Mutating a minibinder against a phage envelope protein

The target, a phage envelope protein from Bacteroidota: MFTIAEIKAAHSNVKSGADFPAYITTIHGMGVIRYDVYVSDGHTDYYGERDFKISSDGKYDQLTISDVSNPGQFKVDLKAHQQGKTDYLTFCKDAAKSGVYKWQVVMKTLTCIYFDGAGQALLAEIIPQ

The starting design, a 63-residue minibinder: NMTLGEWFEQLFLRYIELRRALKRGDKKVKKEIEAIEGILLTYFGPDLDFEQMVKKHEEKQRQ

Predicted starting complex, target first:
């Protein structure tokens, strides 16, 4: 079992962008098997084994998620975000307009997967080491 | 092509430069700061604490 405070403590040991794999290894060692970031308000669910789950607080006022998925537009907006063209809230608003309900980072496979509200994967990235 | 770790490190080093420029009064860097924060939040998660990350980075540089 793990707590939000322990996850925040793991973040406190991150001192550069190169520490991302070490951060993932640390929270995986604490029992986190994936985390899901929800586009509607920016909260995160951290999952462990046997359906253990804890949640962070929302980060922004609730967004309406489109019930029509647009994977093509989302790919464009994700690339623009990765190119530094949008801030976080703008990216989340773009994602909401294209029907992205949540994305998840899976510890074991180091994948980031973006889902619509029907549970369909719209895009998956393998996070390179 | 760059690994994701190399990309994050380049973003973070740029972020440190931009924060220094902002402290010196260059307000034009604010949007680029926010864009870099946005990318890091997407992958590290929105619970990432940039003030703590910068503080730890600076402490390591003094050692």
């Amino acid at each position: 079992m793990f707590t939000i405070a322990e996850i925040k403590a793991a973040h406190s040991n991150v001192k550069s962008g190169a520490d991302f794999p070490a951060y993932i290894t640390t929270i995986h060692g604490m029992g986190v098997i994936r985390y899901d970031v929800y586009v509607s308000d920016g909260h995160t669910d951290y999952y462990g084994e046997r359906d253990f789950k804890i949640s962070s607080d929302g980060k922004y006022d609730q967004l309406t998620i489109s019930d029509v998925s647009n994977p093509g537009q989302f790919k464009v907006d994700l690339k623009a975000h990765q190119q530094g063209k949008t801030d976080y809230l703008t990216f989340c608003k773009d994602a909401a307009k294209s029907g992205v309900y949540k994305w998840q980072v899976v510890m074991k496979t180091l994948t980031c997967i973006y889902f619509d509200g029907a549970g369909q994967a719209l895009l998956a990235e393998i996070i390179p080491q | 092509n760059m690994t994701l770790g190399e990309w994050f490190e380049q973003l973070f080093l740029r972020y440190i430069e931009l924060r220094r420029a902002l402290k010196r009064g260059d307000k034009k860097v604010k949007k680029e700061i926010e864009a870099i924060e946005g990318i890091l939040l997407t992958y590290f998660g929105p619970d990432l604490d940039f003030e703590q990350m910068v503080k730890k980075h600076e402490e390591k540089q003094r050692q």

The binder has three helices. Its second helix lies against target His81, Gln82 and Tyr88 and reaches strand residues such as Trp103. The loop that follows meets target Tyr46, Ser56, Lys59 and His11. The first and third helices cover the target loop around Ser16, while the binder's N-terminal end sits by the target's tail, Ile127 to Gln129.

All structures and outcomes here are computed rather than measured, with binding judged by how well each modelled interface scores. Each mutant is made from the reference, the best design so far, and its mutation is carried forward only if it ranks better.

1. What does I39N do to the second helix, where binder Ile39 rests against target His81 and Gln82? Prediction: the mutant ranks worse than the reference. Asn39 still touches His81 and forms a hydrogen bond to its backbone, but loses Gln82. The new polar bond probably does not repay the loss of isoleucine's nonpolar packing.

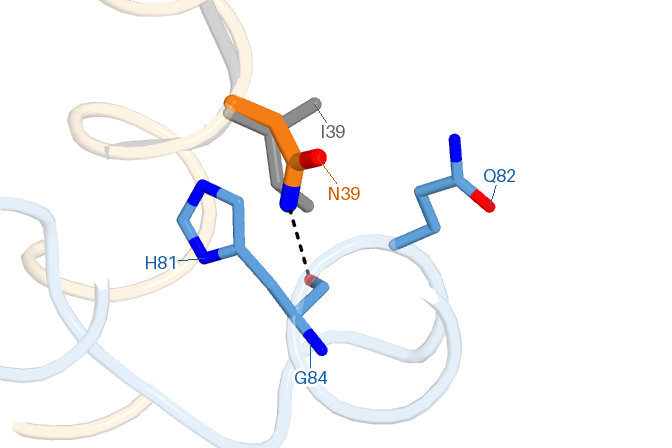
Binder mutation I39N beside target His81, Gln82 and Gly84, with the old side chain in gray, the new one in orange and target residues in blue. Each close-up shows one of several predicted models, with close polar atoms joined by dashes; the text goes by what most predictions agree on, which may be fewer bonds.

2. Binder Ala35, a turn earlier, sits against target Gly84. What happens when A35G removes its methyl group? Prediction: the two designs score about the same. Gly35 only grazes target Gly84 and Thr86, and some contacts elsewhere drop out, including the hydrogen bond from binder His57 to the backbone of target Lys15. The methyl seems to contribute little.

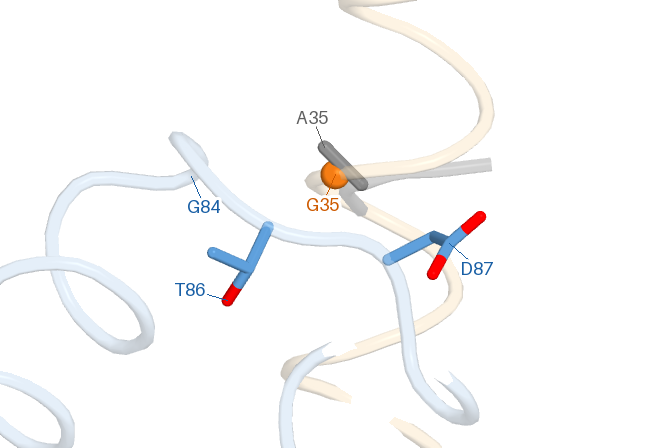
Binder mutation A35G with target Gly84, Thr86 and Asp87.

3. How does E34D fare, shortening a second-helix glutamate that lies near the similarly negative target Asp87? Prediction: the mutation is harmless in silico. Asp34 remains close to Asp87, so the pairing of like charges is much as before.

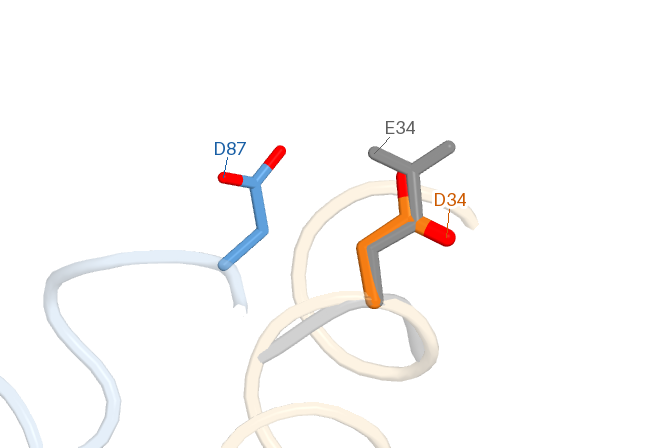
Binder mutation E34D with target Asp87.

4. Binder Pro46, in the loop after the second helix, nestles against target Val37, Lys59 and Tyr88. What comes of P46L? Prediction: modelled binding is weaker. Leu46 keeps Lys59 and Tyr88 but trades Val37 for target Gly42, and neighbouring binder Asp47 loses its hydrogen bond to target Ser56. Proline's ring restricts the backbone and may hold the loop in a shape that positions Asp47.

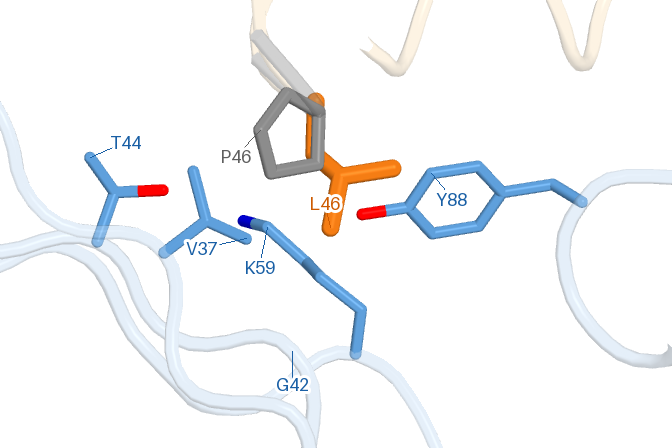
Binder mutation P46L among target Val37, Gly42, Thr44, Lys59 and Tyr88.

5. What if I39L replaces the isoleucine lying on target His81 and Gln82 with its isomer? Prediction: the mutant underperforms in silico. Leu39 touches the same residues, so the contacts alone do not explain the drop. Since asparagine and leucine both fall short, the site may prefer isoleucine's shape, which branches right next to the backbone.

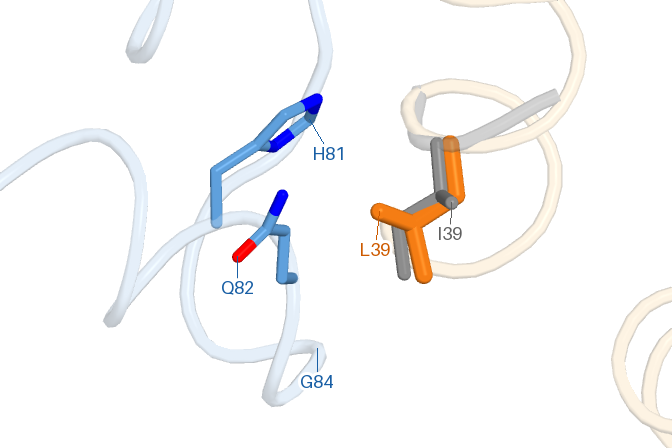
Binder mutation I39L with target His81, Gln82 and Gly84.

6. Binder Leu48 leans on target His11 from the loop after the second helix. What is the effect of L48K? Prediction: computed binding is much weaker. Lys48 hardly reaches His11. Leucine offers the histidine ring a compact nonpolar surface, which a flexible, charged side chain probably cannot supply.

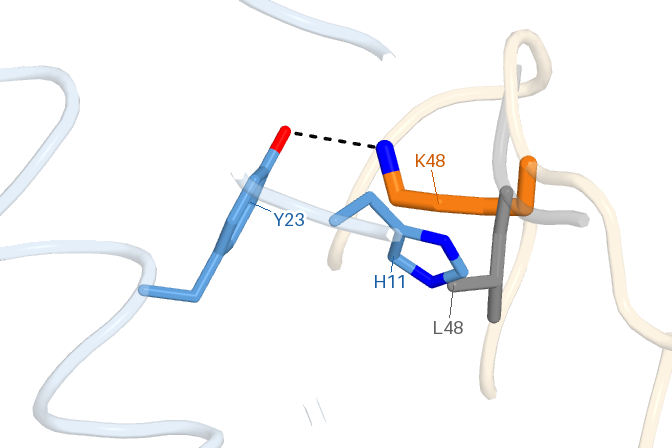
Binder mutation L48K with target His11 and Tyr23.

7. Binder Gly38, in the second helix, makes a backbone hydrogen bond to target His81. What follows when G38S gives it a small side chain? Prediction: the mutant scores far below the reference. It cannot be placed on the target with confidence, so its contacts are unknown. A likely explanation is that the helix approaches the target too closely here to leave room even for serine.

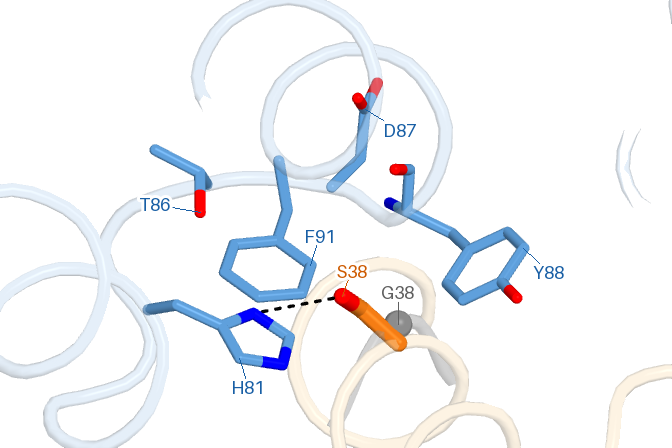
Binder mutation G38S with target His81, Thr86, Asp87, Tyr88 and Phe91.

8. In the third helix, binder Lys60 touches target Lys15, another positive residue. How does K60A compare? Prediction: the ranking is essentially unchanged. Ala60 still touches Lys15 without bringing a second charge. Any repulsion was probably mild, perhaps because lysines can bend away into solvent.

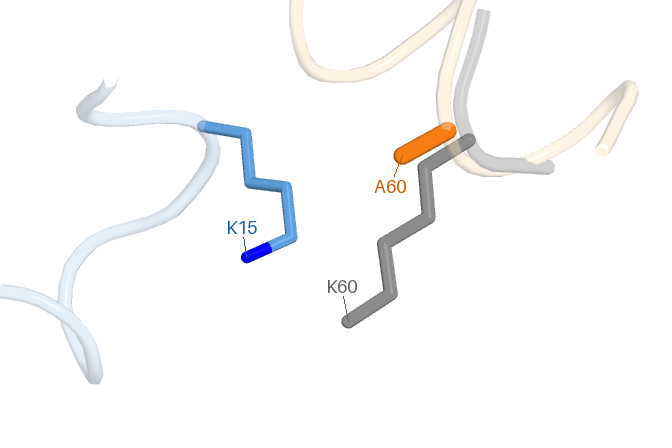
Binder mutation K60A with target Lys15.

9. What does E34K do by reversing the charge of binder Glu34, next to target Asp87? Prediction: the mutant scores level with the reference. Lys34 only brushes target Asp87 and Tyr88 and forms no salt bridge. With glutamate, aspartate and lysine all ranking alike, charge seems to matter little here.

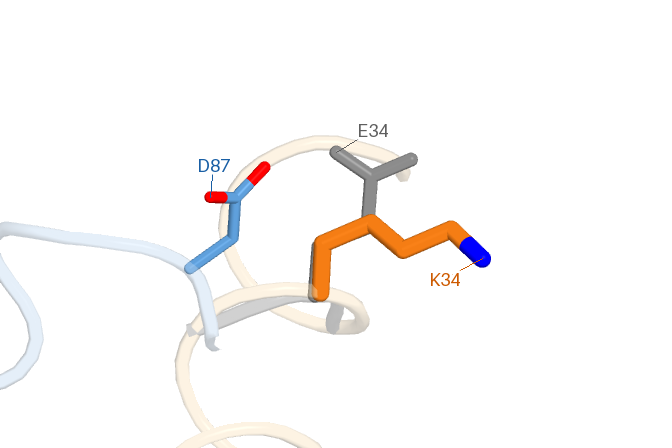
Binder mutation E34K with target Asp87.

10. Binder Glu9, in the first helix, hydrogen-bonds to target Ser16 and the backbone of Gly17 and Ala18, and also rests on Ala18. What happens when E9Q removes its charge? Prediction: modelled binding is stronger, and this mutant becomes the reference. Gln9 keeps only the bond to Ser16, but nearby packing shifts. Binder Phe12 and Phe44 gain target Ala18, and Phe44 also gains target Asp19, while binder Phe8 leaves target Gly17 and Phe12 leaves target Lys15. The neutral amide may let this target loop settle against the aromatic rings, and it should cost less than a carboxylate to shield from water.

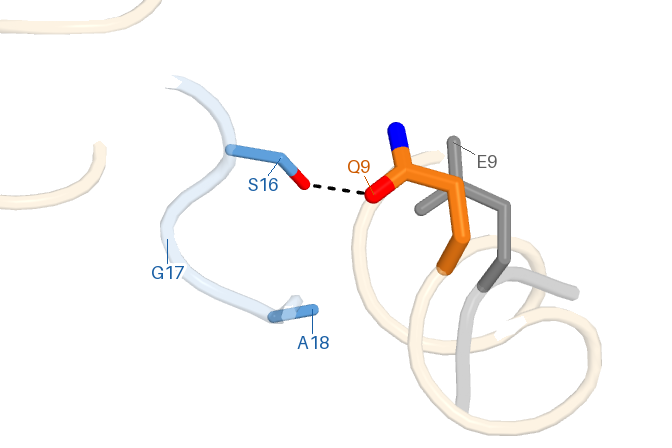
Binder mutation E9Q with target Ser16, Gly17 and Ala18.

11. Binder Ala21, further along the first helix, has no consistent contact with the target. What does A21K change? Prediction: the mutant ranks about even with the reference. Lys21 finds no steady partner either, as expected for a position away from the interface. A contact appears between binder Trp7 and target Gln82, with no evident benefit.

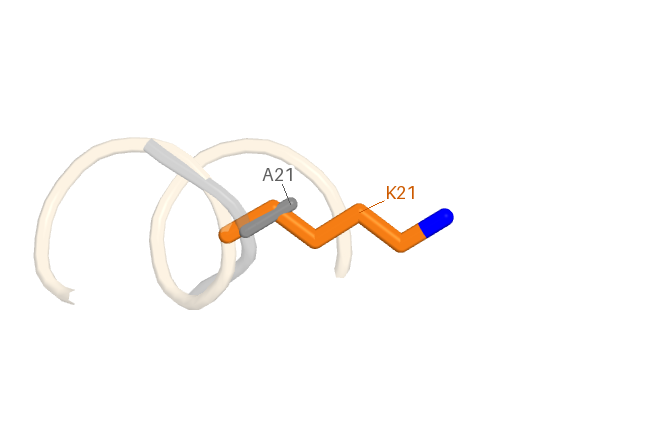
Binder mutation A21K, with no target residue near enough to be drawn.

12. Near the binder's N-terminus, Leu4 lies against target Ile127 and Pro128. How does the small, polar replacement L4S fare? Prediction: it outperforms the reference in silico and is carried forward with E9Q. Ser4 touches target Gln129 instead, and binder Trp7 gains target Gln82, although that same contact brought no benefit with A21K. A polar residue may suit the end of the target's chain better than leucine, but the contacts do not settle the reason.

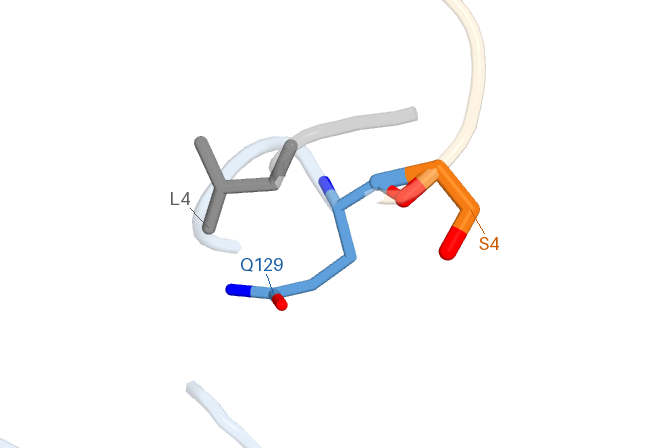
Binder mutation L4S with target Gln129, the old binder laid onto the new pose.

13. Binder Thr42, in the second helix, hydrogen-bonds to target His81 and rests on target Trp103, to which it also makes a backbone hydrogen bond. What does an aromatic ring do here, in T42F? Prediction: the mutant ranks far worse. Phe42 touches target Leu78, His81, Gln82, Phe91 and Tyr114, but the threonine's hydrogen bonds are gone, as is the backbone bond from binder Tyr43 to target Tyr35. The bulky ring probably pushes the helix out of position, a cost its wider contacts cannot offset.

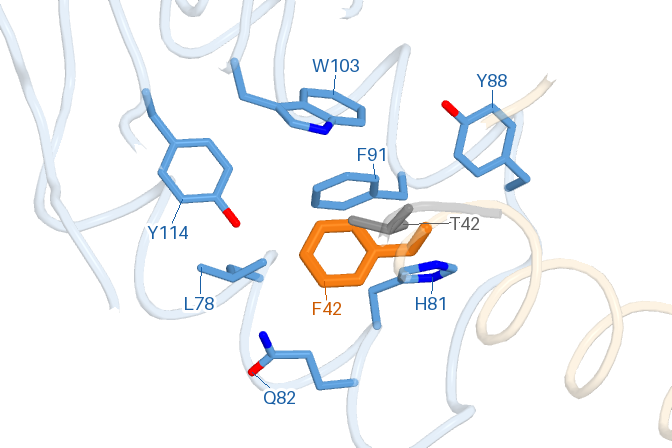
Binder mutation T42F among target Leu78, His81, Gln82, Tyr88, Phe91, Trp103 and Tyr114.

14. Binder Ala35 still sits on target Gly84. How does A35G behave now that the reference carries E9Q and L4S? Prediction: there is again no appreciable change in rank. Gly35 skims target Gly84 and Thr86, and binder Trp7 loses target Gln82. The methyl appears dispensable in both backgrounds.

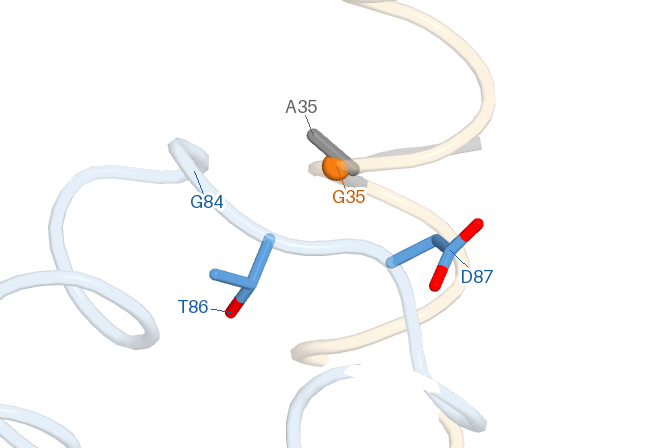
Binder mutation A35G beside target Gly84, Thr86 and Asp87.

15. Binder Phe8, in the first helix, fits against target Ala18, Phe20 and Ile127. What comes of adding a hydroxyl with F8Y? Prediction: the mutant scores below the reference. Tyr8 keeps Phe20 and reaches target Pro128, but loses Ala18 and Ile127. The hydroxyl gains no hydrogen bond to the target and likely displaces the ring from its nonpolar patch.

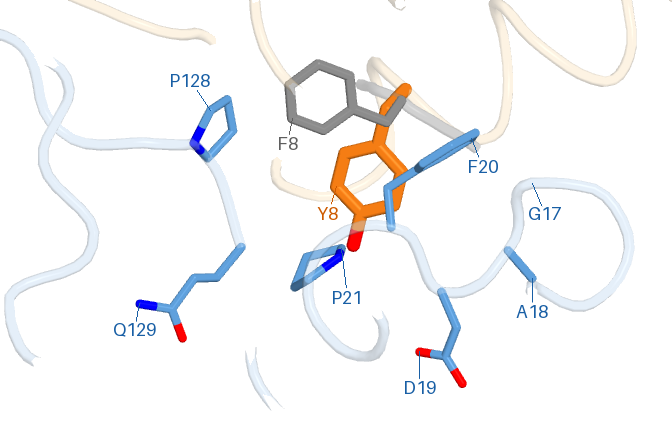
Binder mutation F8Y with nearby target residues including Ala18, Phe20 and Pro128.

16. Binder loop residue Asp47 forms a salt bridge with target Lys59, hydrogen-bonds to target Tyr46 and Ser56, and touches target Lys8. What does the charge reversal D47K do? Prediction: the mutation is very harmful in silico. The model finds no reliable arrangement of the complex, so no new contacts can be read. Lysine would put a positive charge between target lysines and could not accept aspartate's hydrogen bonds, which plausibly undoes the whole network.

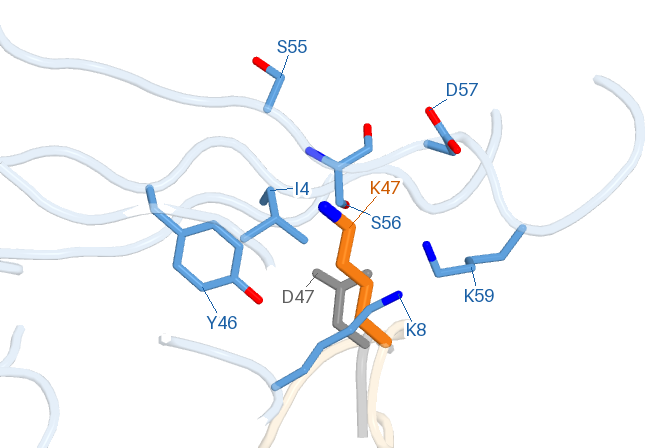
Binder mutation D47K laid onto the earlier design's pose, with target residues including Lys8, Tyr46, Ser56 and Lys59.

17. What happens when S4H puts a larger polar side chain in place of binder Ser4, which touches target Gln129? Prediction: the mutant and the reference rank about equally, so serine stays. His4 makes only glancing contact with Gln129. This suggests that the earlier gain owes more to removing leucine than to anything specific about serine.

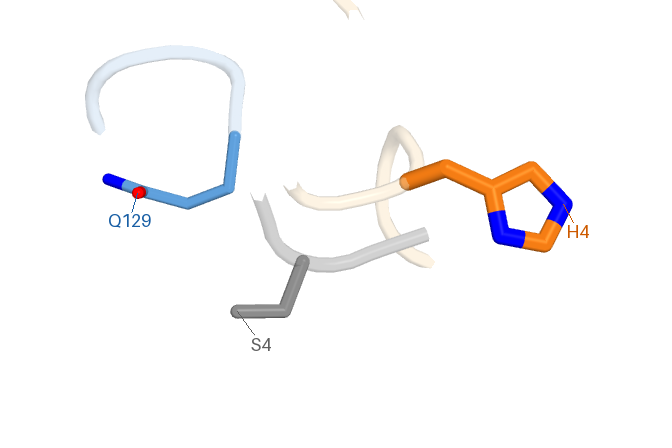
Binder mutation S4H with target Gln129.

The best design overall carries E9Q and L4S. It ranks far better than the starting design, and its interface is predicted with confidence.

Its sequence is: NMTSGEWFQQLFLRYIELRRALKRGDKKVKKEIEAIEGILLTYFGPDLDFEQMVKKHEEKQRQ

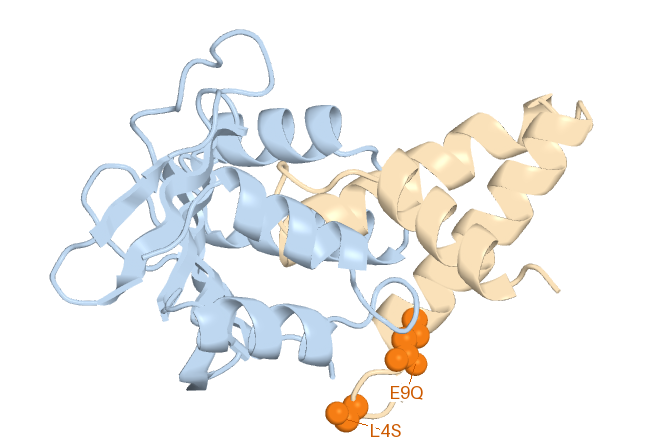
The whole final complex, with the target in pale blue, the binder in pale orange and the side chains that differ from the start as orange spheres.

What does this target want from a binder? The predictions favor a closely fitted second helix: glycine at binder position 38 beside target His81, isoleucine at 39 against His81 and Gln82, and a small hydrogen-bonding threonine at 42. In the following loop they favor a rigid proline at 46, an aspartate at 47 facing target Tyr46, Ser56 and Lys59, and a nonpolar leucine at 48 against target His11. Binder Tyr43 and Phe44 also make broad modelled contacts, though no mutant tests them.

Toward the binder's N-terminus, the predictions favor phenylalanine over tyrosine at 8, neutral glutamine over glutamate at 9, and a polar residue over leucine at 4. Binder positions 21, 34, 35 and 60 tolerate the mutations tried. The changes to avoid most, by their predicted cost, are added bulk at 38 or 42 and a positive side chain at 47 or 48.